Changing a minibinder against a PqqD family protein

The target is a PqqD family protein, with this sequence: MGKVVDITDKLKFEENPALVINGKKYEVNADATTMIEVMGELGDAEDDVTPGTISKLCKLIFTDKAQKDLAKLHLKFDDYTVVVQEAISLISGTDGEEESGE

The starting binder: SEELERIAEELKERFKEAGDDIEALREILNELKDMLENGDLDDRSRYTLELIIKEVSRFIRKLERGEDAEFVYYATRFNMYMLIQALRAAN

A model of the two together, with the target as the first chain:
Amino acid sequence: MGKVVDITDKLKFEENPALVINGKKYEVNADATTMIEVMGELGDAEDDVTPGTISKLCKLIFTDKAQKDLAKLHLKFDDYTVVVQEAISLISGTDGEEESGE
Amino acid sequence: SEELERIAEELKERFKEAGDDIEALREILNELKDMLENGDLDDRSRYTLELIIKEVSRFIRKLERGEDAEFVYYATRFNMYMLIQALRAAN
Repeated sequence: MGKVVDITDKLKFEENPALVINGKKYEVNADATTMIEVMGELGDAEDDVTPGTISKLCKLIFTDKAQKDLAKLHLKFDDYTVVVQEAISLISGTDGEEESGE
Repeated sequence: SEELERIAEELKERFKEAGDDIEALREILNELKDMLENGDLDDRSRYTLELIIKEVSRFIRKLERGEDAEFVYYATRFNMYMLIQALRAAN
């Protein structure tokens, strides 16, 4: 039987961040698995970002509930892209400690 | 403008070449700030450039602290591409 170590007290279990649009919260997945998948998509699309790339990023980044709520906004493509860019920026600030003065 | 687009393309390539060279990254950051202050930018390009400046600053700080900077690196490259596209659309 292998060694068993309880590490619960070493974990913070921080909540996911969210974007606010018209007063409503849209939760963003900031877990490690999601960040790895997003980096993969960003690396694959390096010099050839398509509308499909933006759509895939949205599906990876936002929770299922947030995705359904975003769809109800019927955003034009430029606004949809801004939402994805803001979500990526939010994740970039949460993969380590947030810095004051930014 | 076509000049701003060319400068943005050059900066994107220099960012890729810089890797973790903090001195080179600071030079790129200064040039990005000059573009924001002095460039004739449409709203979309200005928005994207502001994101990039924050991302490069965060990337440098993570490198200085020995923190994992991989996500912000790819986020930066993504937004540099988006800036070039926004500048092309404005021309």

All structures and binding effects here are computed rather than measured, and they could be mistaken.

1. With Arg58→Gly + Arg61→Tyr, the hold on the target should stay about the same. In the binder's helix 3, Arg58 lay against target Gly93 and Arg61 formed a salt bridge with target Glu102. Neither replacement makes a steady contact, which suggests that these links to the target's acidic tail contribute little. The starting design remains the parent, the best design so far.

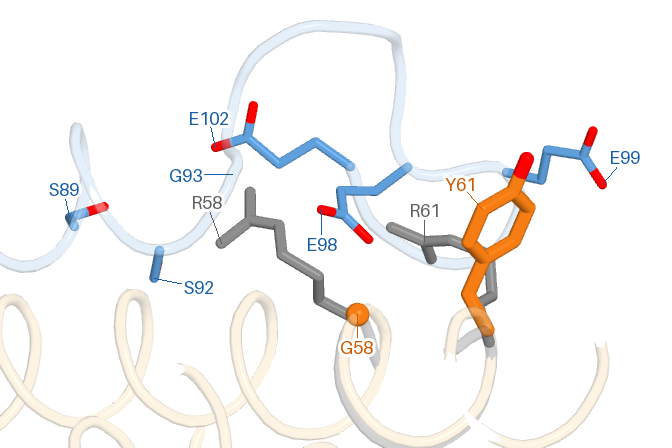
Arg58→Gly + Arg61→Tyr near target Gly93 and Glu102, with old side chains gray, new ones orange and target residues blue. Here and below, any dashes link polar atoms that lie close in one sampled model; the text counts only contacts that most of the models share.

2. Arg44→Phe + Tyr81→Thr presumably makes a better binder than the parent. In helix 3, Phe44 trades arginine's hydrogen bond to target Gln85 for packing against target Thr81, Val82 and Gln85. In helix 4, the binder's new Thr81 still touches target Asp47 and Val49, gives up Asp48, and hydrogen-bonds to the Glu46 backbone. Binder Lys12 now also engages target Glu46, and binder Thr48 bonds to target Gln85. The smaller residue may let that target loop settle closer, though either change could be responsible. Both are carried forward.

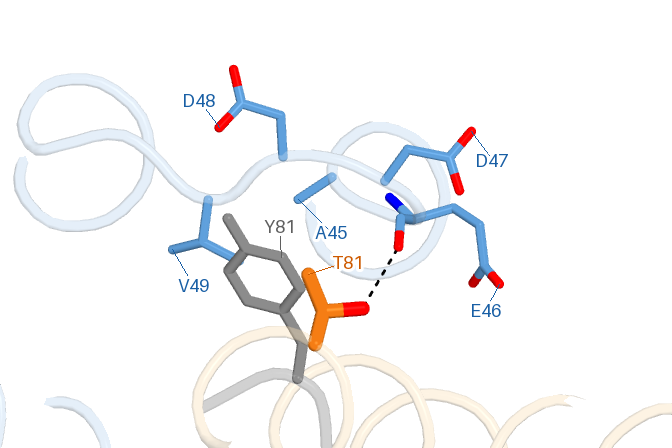
Tyr81→Thr beside target Glu46, Asp47, Asp48 and Val49.

3. The Lys12→Asn + Thr81→Phe variant is predicted to bind far less tightly than the parent. Lys12, in helix 1, made salt bridges with target Glu46 and Asp47 and bonded to the Glu46 backbone; the short, neutral asparagine only grazes Asp47. Phe81 packs against the same loop but has no hydroxyl to bond with its backbone. The loss probably reflects these missing polar anchors, and the parent stays.

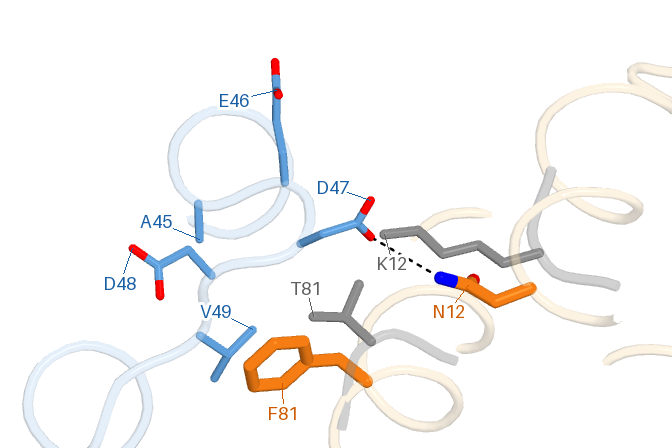
Thr81→Phe + Lys12→Asn at the target loop around Glu46, Asp47 and Val49.

4. Predicted affinity after Leu51→Phe + Tyr74→Ala + Arg77→Gln is essentially unchanged. Phe51, in helix 3, extends leucine's contact with target Gln85 to Glu86 and Ser89. In helix 4, Ala74 keeps target Leu42 but loses Gly43, and Gln77 gives up the salt bridge to target Glu46. Gains and losses may cancel, or all may be small. None is kept.

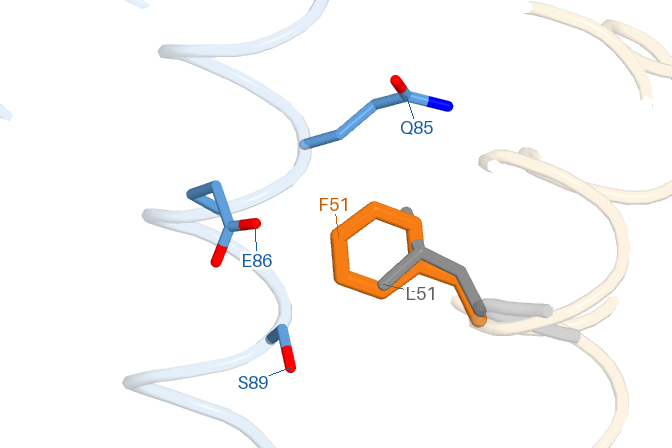
Leu51→Phe against target Gln85, Glu86 and Ser89.

5. Lys54→Arg + Glu70→Lys + Phe78→Met seems to hurt predicted binding. Phe78, in helix 4, sat among target Leu42, Ala45, Val49, Leu57 and Ile88. Methionine is also hydrophobic but slimmer, and loses Ala45 and Val49. Lys70 only brushes target Met39, where the glutamate packed, while binder position 54 is marginal with either side chain. A less well filled pocket is a plausible cause, and the parent stands.

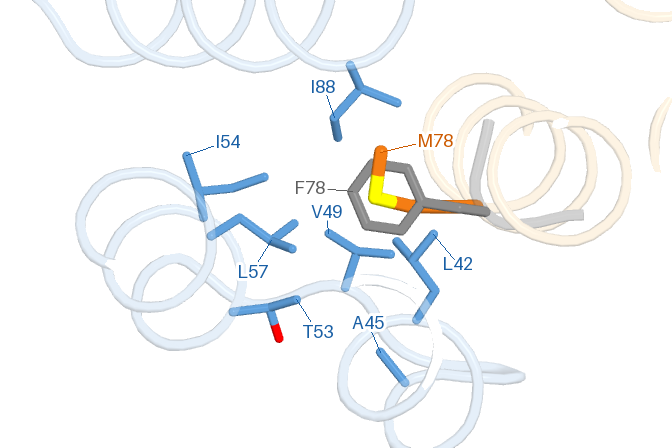
Phe78→Met among target Leu42, Ala45, Val49, Leu57 and Ile88.

6. Ala75→Pro + Arg77→Lys is expected to weaken the complex greatly. Ala75 lay just within reach of target Leu42 and Ile88; the proline grazes Ser92 instead, and the binder shifts on the target. Lys77 fails to keep the salt bridge to target Glu46, but trial 4 tolerated that loss. I suspect the proline, which lacks a backbone NH and could distort helix 4. The parent is retained.

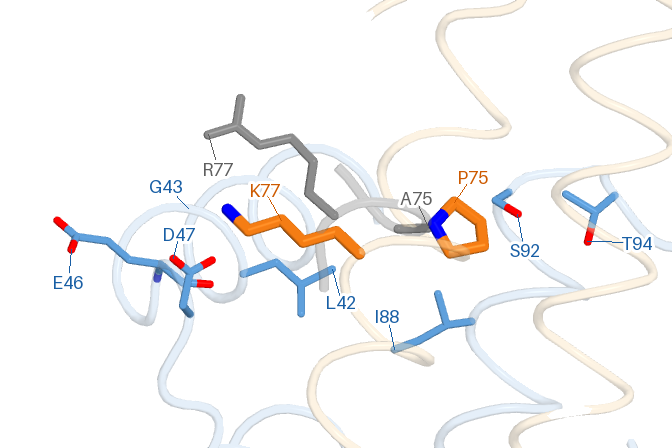
Arg77→Lys + Ala75→Pro near target Leu42, Glu46, Ile88 and Ser92.

7. With Phe71→Leu + Arg77→Gln + Phe78→Arg, binding should weaken sharply. In helix 4, Phe71 covered target Met35, Val38, Met39, Leu42, Ile88, Ile91 and Ser92; leucine reaches only Met39, Ile91 and Ser92. Arg78 bonds to the backbone of target Glu41 but abandons Ala45, Leu57 and Ile88, and Gln77 has no steady partner. Shrinking one hydrophobic anchor while putting a charge in place of the other probably explains the drop. The changes are discarded.

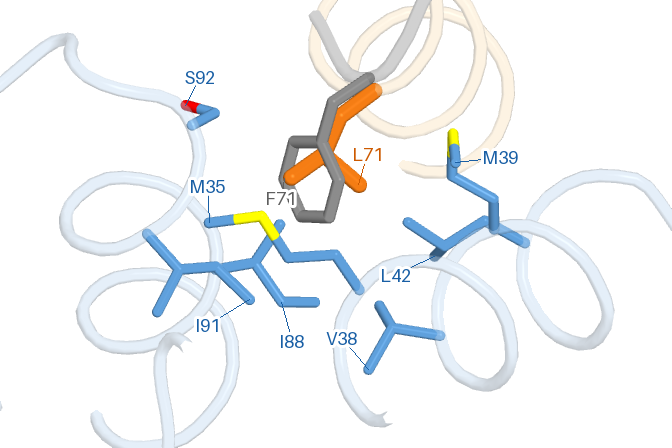
Phe71→Leu against target Met35, Val38, Met39, Ile88, Ile91 and Ser92.

8. Lys33→Arg + Tyr47→Lys + Glu50→Arg presumably leaves the binder on par with the parent. Binder positions 33 and 50 have no steady target contact before or after. Tyr47, in helix 3, packed on target Val82, Gln85 and Glu86 and hydrogen-bonded to Glu86, whereas lysine merely skims Val82. The tyrosine appears dispensable despite its contacts, but the parent is not displaced.

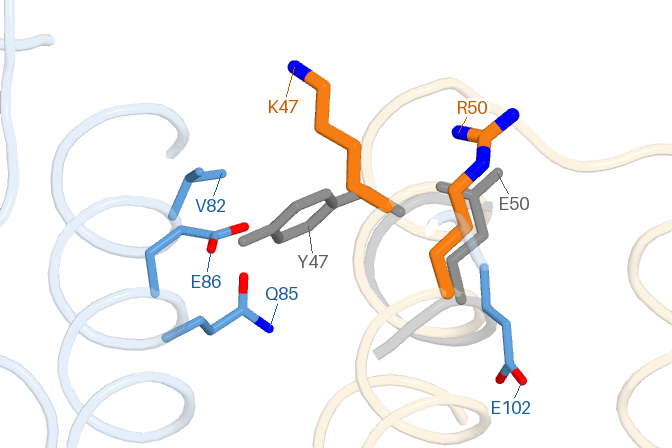
Tyr47→Lys + Glu50→Arg near target Val82, Gln85 and Glu86.

9. The Tyr47→Phe + Arg65→Glu + Arg77→Glu variant is modelled to bind about as tightly as the parent. Phe47 keeps the ring's packing without the hydrogen bond to target Glu86. The charge reversals remove salt bridges from binder position 65 to target Glu97 and from 77 to target Glu46. Such pairs may be worth little when water competes for them. Nothing is carried forward.

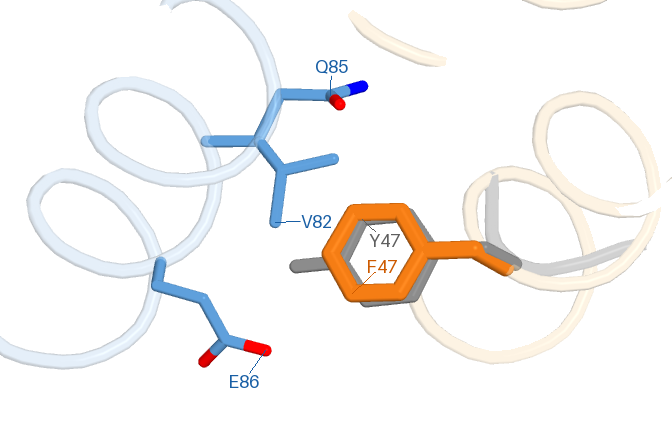
Tyr47→Phe over target Val82, Gln85 and Glu86.

10. Predicted affinity after Arg58→Tyr + Ala75→Gly + Phe78→Val is reduced. Valine retains only target Leu42 from the phenylalanine's pocket. Tyr58 exchanges arginine's hydrogen bonds with target Ser89 and Ser92 for a bond to the Ser92 backbone and packing along Gly93, Thr94 and Glu97. Gly75 hardly touches the target and may loosen helix 4. The underfilled pocket is my leading suspect, and the parent stays.

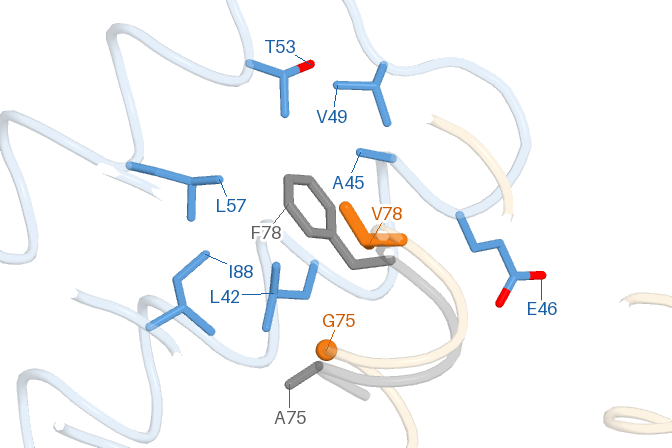
Phe78→Val + Ala75→Gly facing target Leu42, Val49, Leu57 and Ile88.

11. Lys33→Arg + Phe44→Ala + Tyr47→Thr seems to do little to predicted binding. Arg33 remains away from the interface, and Ala44 and Thr47 lose the steady contacts that the rings made with target Thr81, Val82, Gln85 and Glu86. This end of the binder's helix 3 looks forgiving, which hints that the gain in trial 2 owed more to position 81. The parent is unchanged.

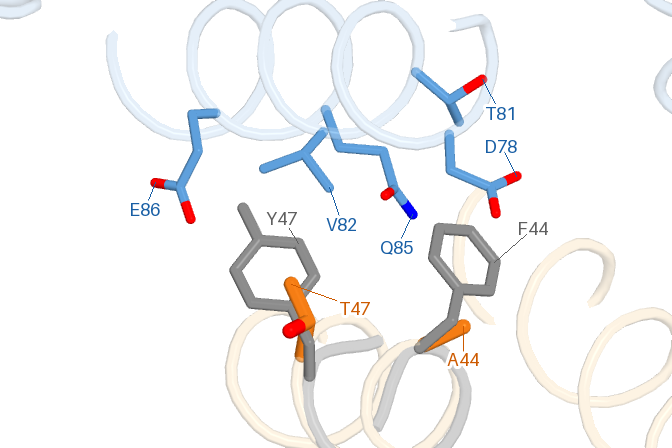
Tyr47→Thr + Phe44→Ala opposite target Thr81, Val82, Gln85 and Glu86.

12. Tyr47→Thr + Leu51→Phe + Arg77→Gln is expected to strengthen the complex. Thr47 touches only target Val82, Phe51 spreads over target Gln85, Glu86 and Ser89, and Gln77 packs against target Glu46 in place of a salt bridge. Binder Tyr74 gains target Met39, and binder Phe78 gains Ile54 while losing Ala45. Trial 4 shared the changes at 51 and 77 without benefit, so keeping Tyr74 or shrinking residue 47 may matter. This variant becomes the parent.

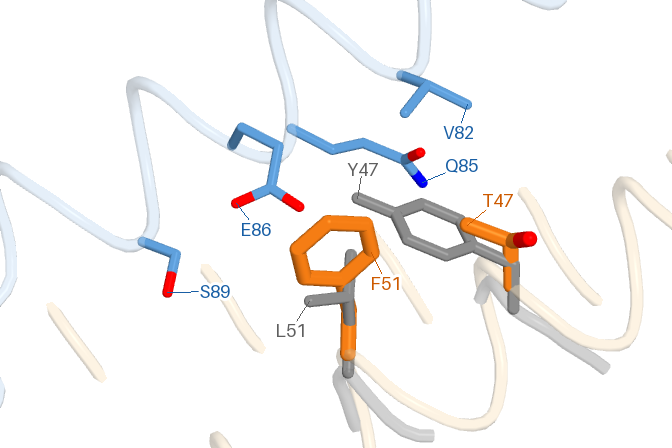
Leu51→Phe + Tyr47→Thr along target Val82, Gln85, Glu86 and Ser89.

13. With Lys16→Arg + Thr47→Gln + Asn79→Thr, the hold on the target should become much weaker. Arg16, in helix 1, keeps the salt bridge to target Glu46 and adds Asp47, while Gln47 slips away from target Val82. In helix 4, Thr79 loses asparagine's hydrogen bond to target Gln85. Since binder position 47 has been tolerant, that bond is the likelier cause, though the contacts hardly explain so large a fall. The parent stands.

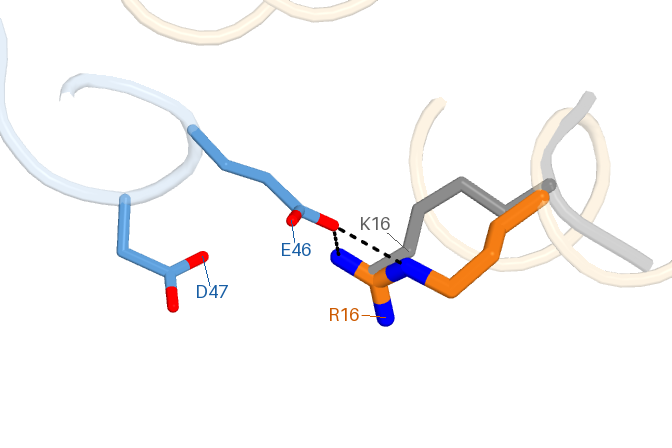
Lys16→Arg beside target Glu46 and Asp47.

14. Glu70→Asn + Phe78→Pro + Gln85→Asn presumably makes a far poorer binder than the parent. In helix 4, Glu70 packed on target Met39, Phe78 filled the hydrophobic pocket, and the binder's Gln85 bonded to the backbone of target Val49. The variant cannot be placed on the target with confidence, so its contacts are unknown. Proline could both empty the pocket and disrupt the helix. None of this is kept.

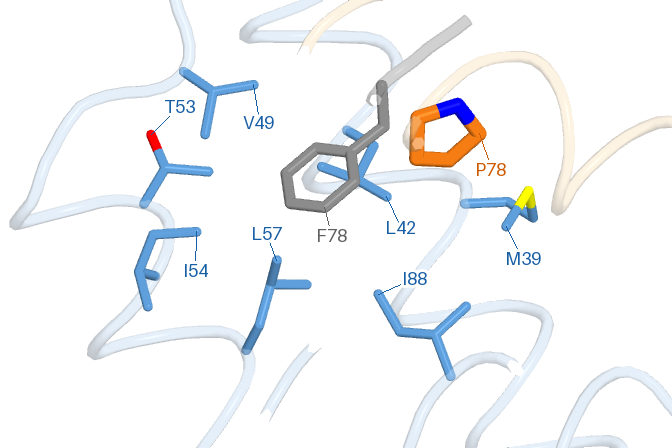
Phe78→Pro with target Leu42, Val49, Ile54, Leu57 and Ile88.

15. The Leu29→Phe + Lys54→His + Thr81→Asn variant is predicted to bind less tightly than the parent. Binder position 29 stays off the interface, and His54 loses only glancing contacts with target Ser89 and Glu98. Asn81 hydrogen-bonds to the backbone of target Ala45 and Glu46 but lacks threonine's packing on Asp47, Asp48 and Val49. Hydrogen bonding alone may not satisfy this loop, and the parent is retained.

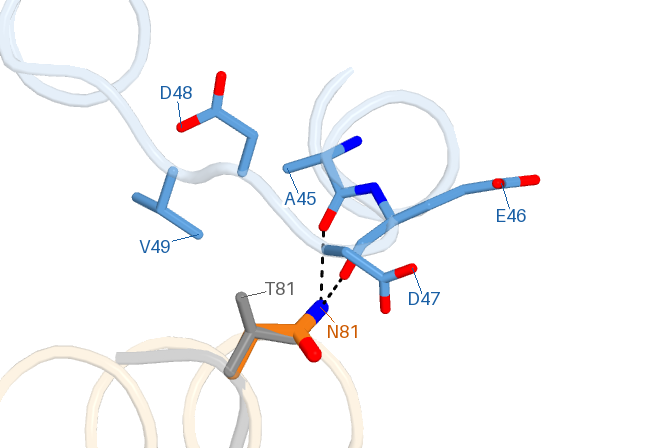
Thr81→Asn at target Ala45, Glu46, Asp47 and Val49.

16. Predicted affinity after Phe44→Gln + Arg58→Tyr + Phe78→Thr is lower. Gln44 only brushes the target surface that phenylalanine covered, and Tyr58 swaps hydrogen bonds to target Ser89 and Ser92 for packing on the tail. Thr78 touches target Leu42 and bonds to its backbone, but leaves Val49, Ile54, Leu57 and Ile88. Positions 44 and 58 have tolerated truncation, so the vacated pocket is probably the main cost. The parent stays.

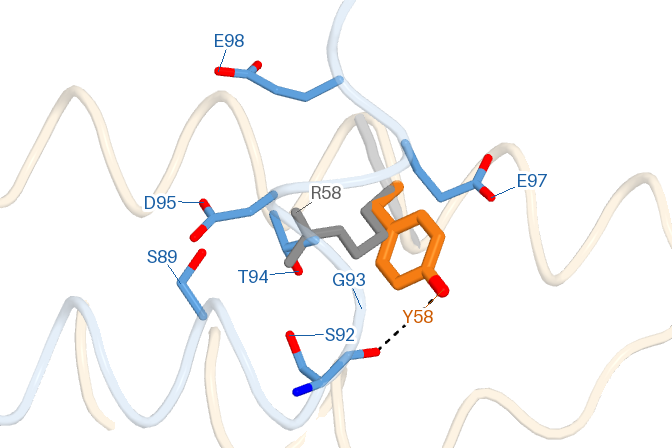
Arg58→Tyr near target Ser89, Ser92, Gly93, Thr94 and Glu97.

17. Arg26→Lys + Phe51→Leu seems to make no real difference to predicted binding. Binder position 26, in helix 2, has no steady target contact either way. Restoring Leu51 keeps target Gln85 and loses Glu86 and Ser89, so the larger ring is unlikely to explain trial 12 by itself. The parent keeps Arg26 and Phe51.

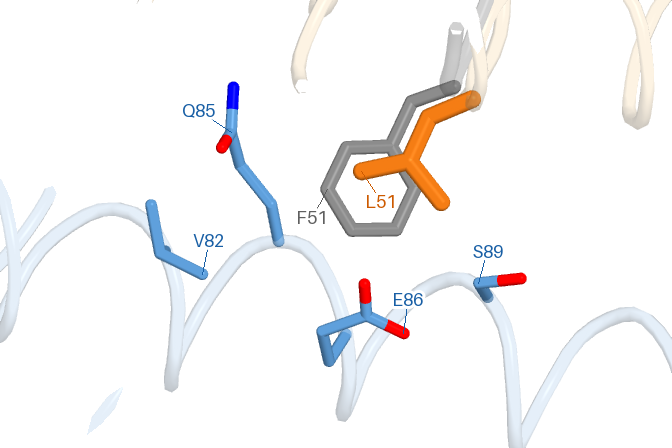
Phe51→Leu next to target Gln85, Glu86 and Ser89.

18. Phe44→Tyr + Phe51→Tyr + Thr81→Asn is expected to weaken the complex severely. Tyr44 adds a hydrogen bond to target Gln85, and Tyr51 one to target Glu86. Asn81 again bonds to the target loop's backbone without packing on it, and binder Met82 moves from target Thr81 and Gln85 toward Ile54. The new hydroxyls may not repay the cost of shedding water, though the contacts do not settle why this fares so badly. The changes are discarded.

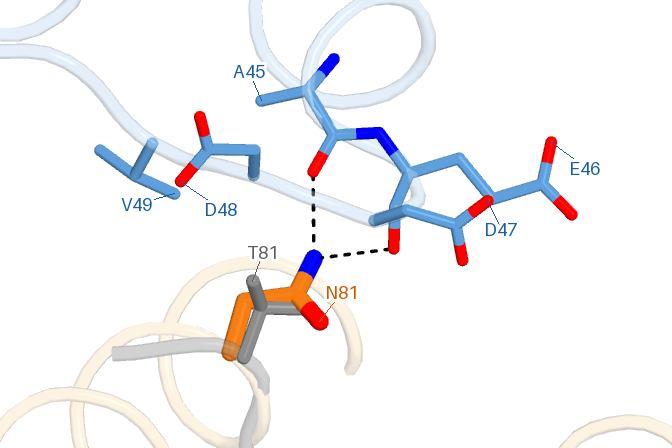
Thr81→Asn against the target loop from Ala45 to Val49.

The best design overall comes from trial 12 and carries Arg44→Phe + Tyr47→Thr + Leu51→Phe + Arg77→Gln + Tyr81→Thr. It is predicted to bind far better than the starting binder, with a confidently modelled interface.

Its sequence: SEELERIAEELKERFKEAGDDIEALREILNELKDMLENGDLDDFSRTTLEFIIKEVSRFIRKLERGEDAEFVYYATQFNMTMLIQALRAAN

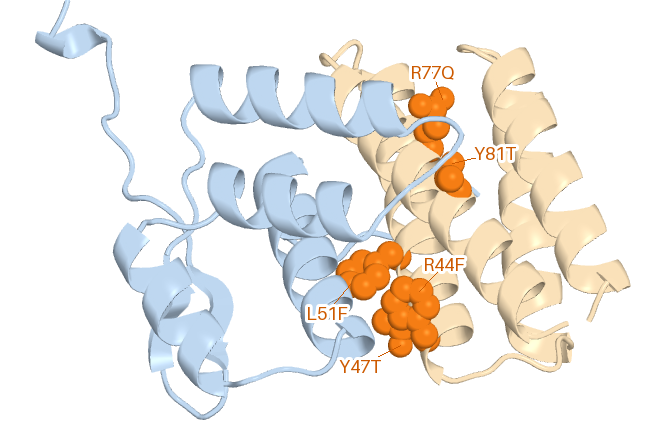
The final complex, with the target pale blue, the binder pale orange and the side chains that differ from the start as orange spheres.

The predictions favor a binder whose helix 4 presents large hydrophobic rings to this target: Phe78 among target Leu42, Val49, Ile54, Leu57 and Ile88, and Phe71 over target Met35, Val38, Met39, Ile88 and Ile91. Every variant replacing either ring fared worse, although always alongside other changes. At binder position 81 they favor threonine, small enough to fit the target's Glu46 to Val49 loop while both packing and bonding to its backbone. Binder Lys12, facing that acidic loop, and Asn79, bonding to target Gln85, also look worth keeping.

Binder positions 44, 47, 51 and 77 appear more permissive, and salt bridges to the target's tail seem to add little. The predictions argue against proline within helix 4, smaller or charged residues at 78, an aromatic ring or asparagine at 81, and trading close packing for extra hydrogen bonds.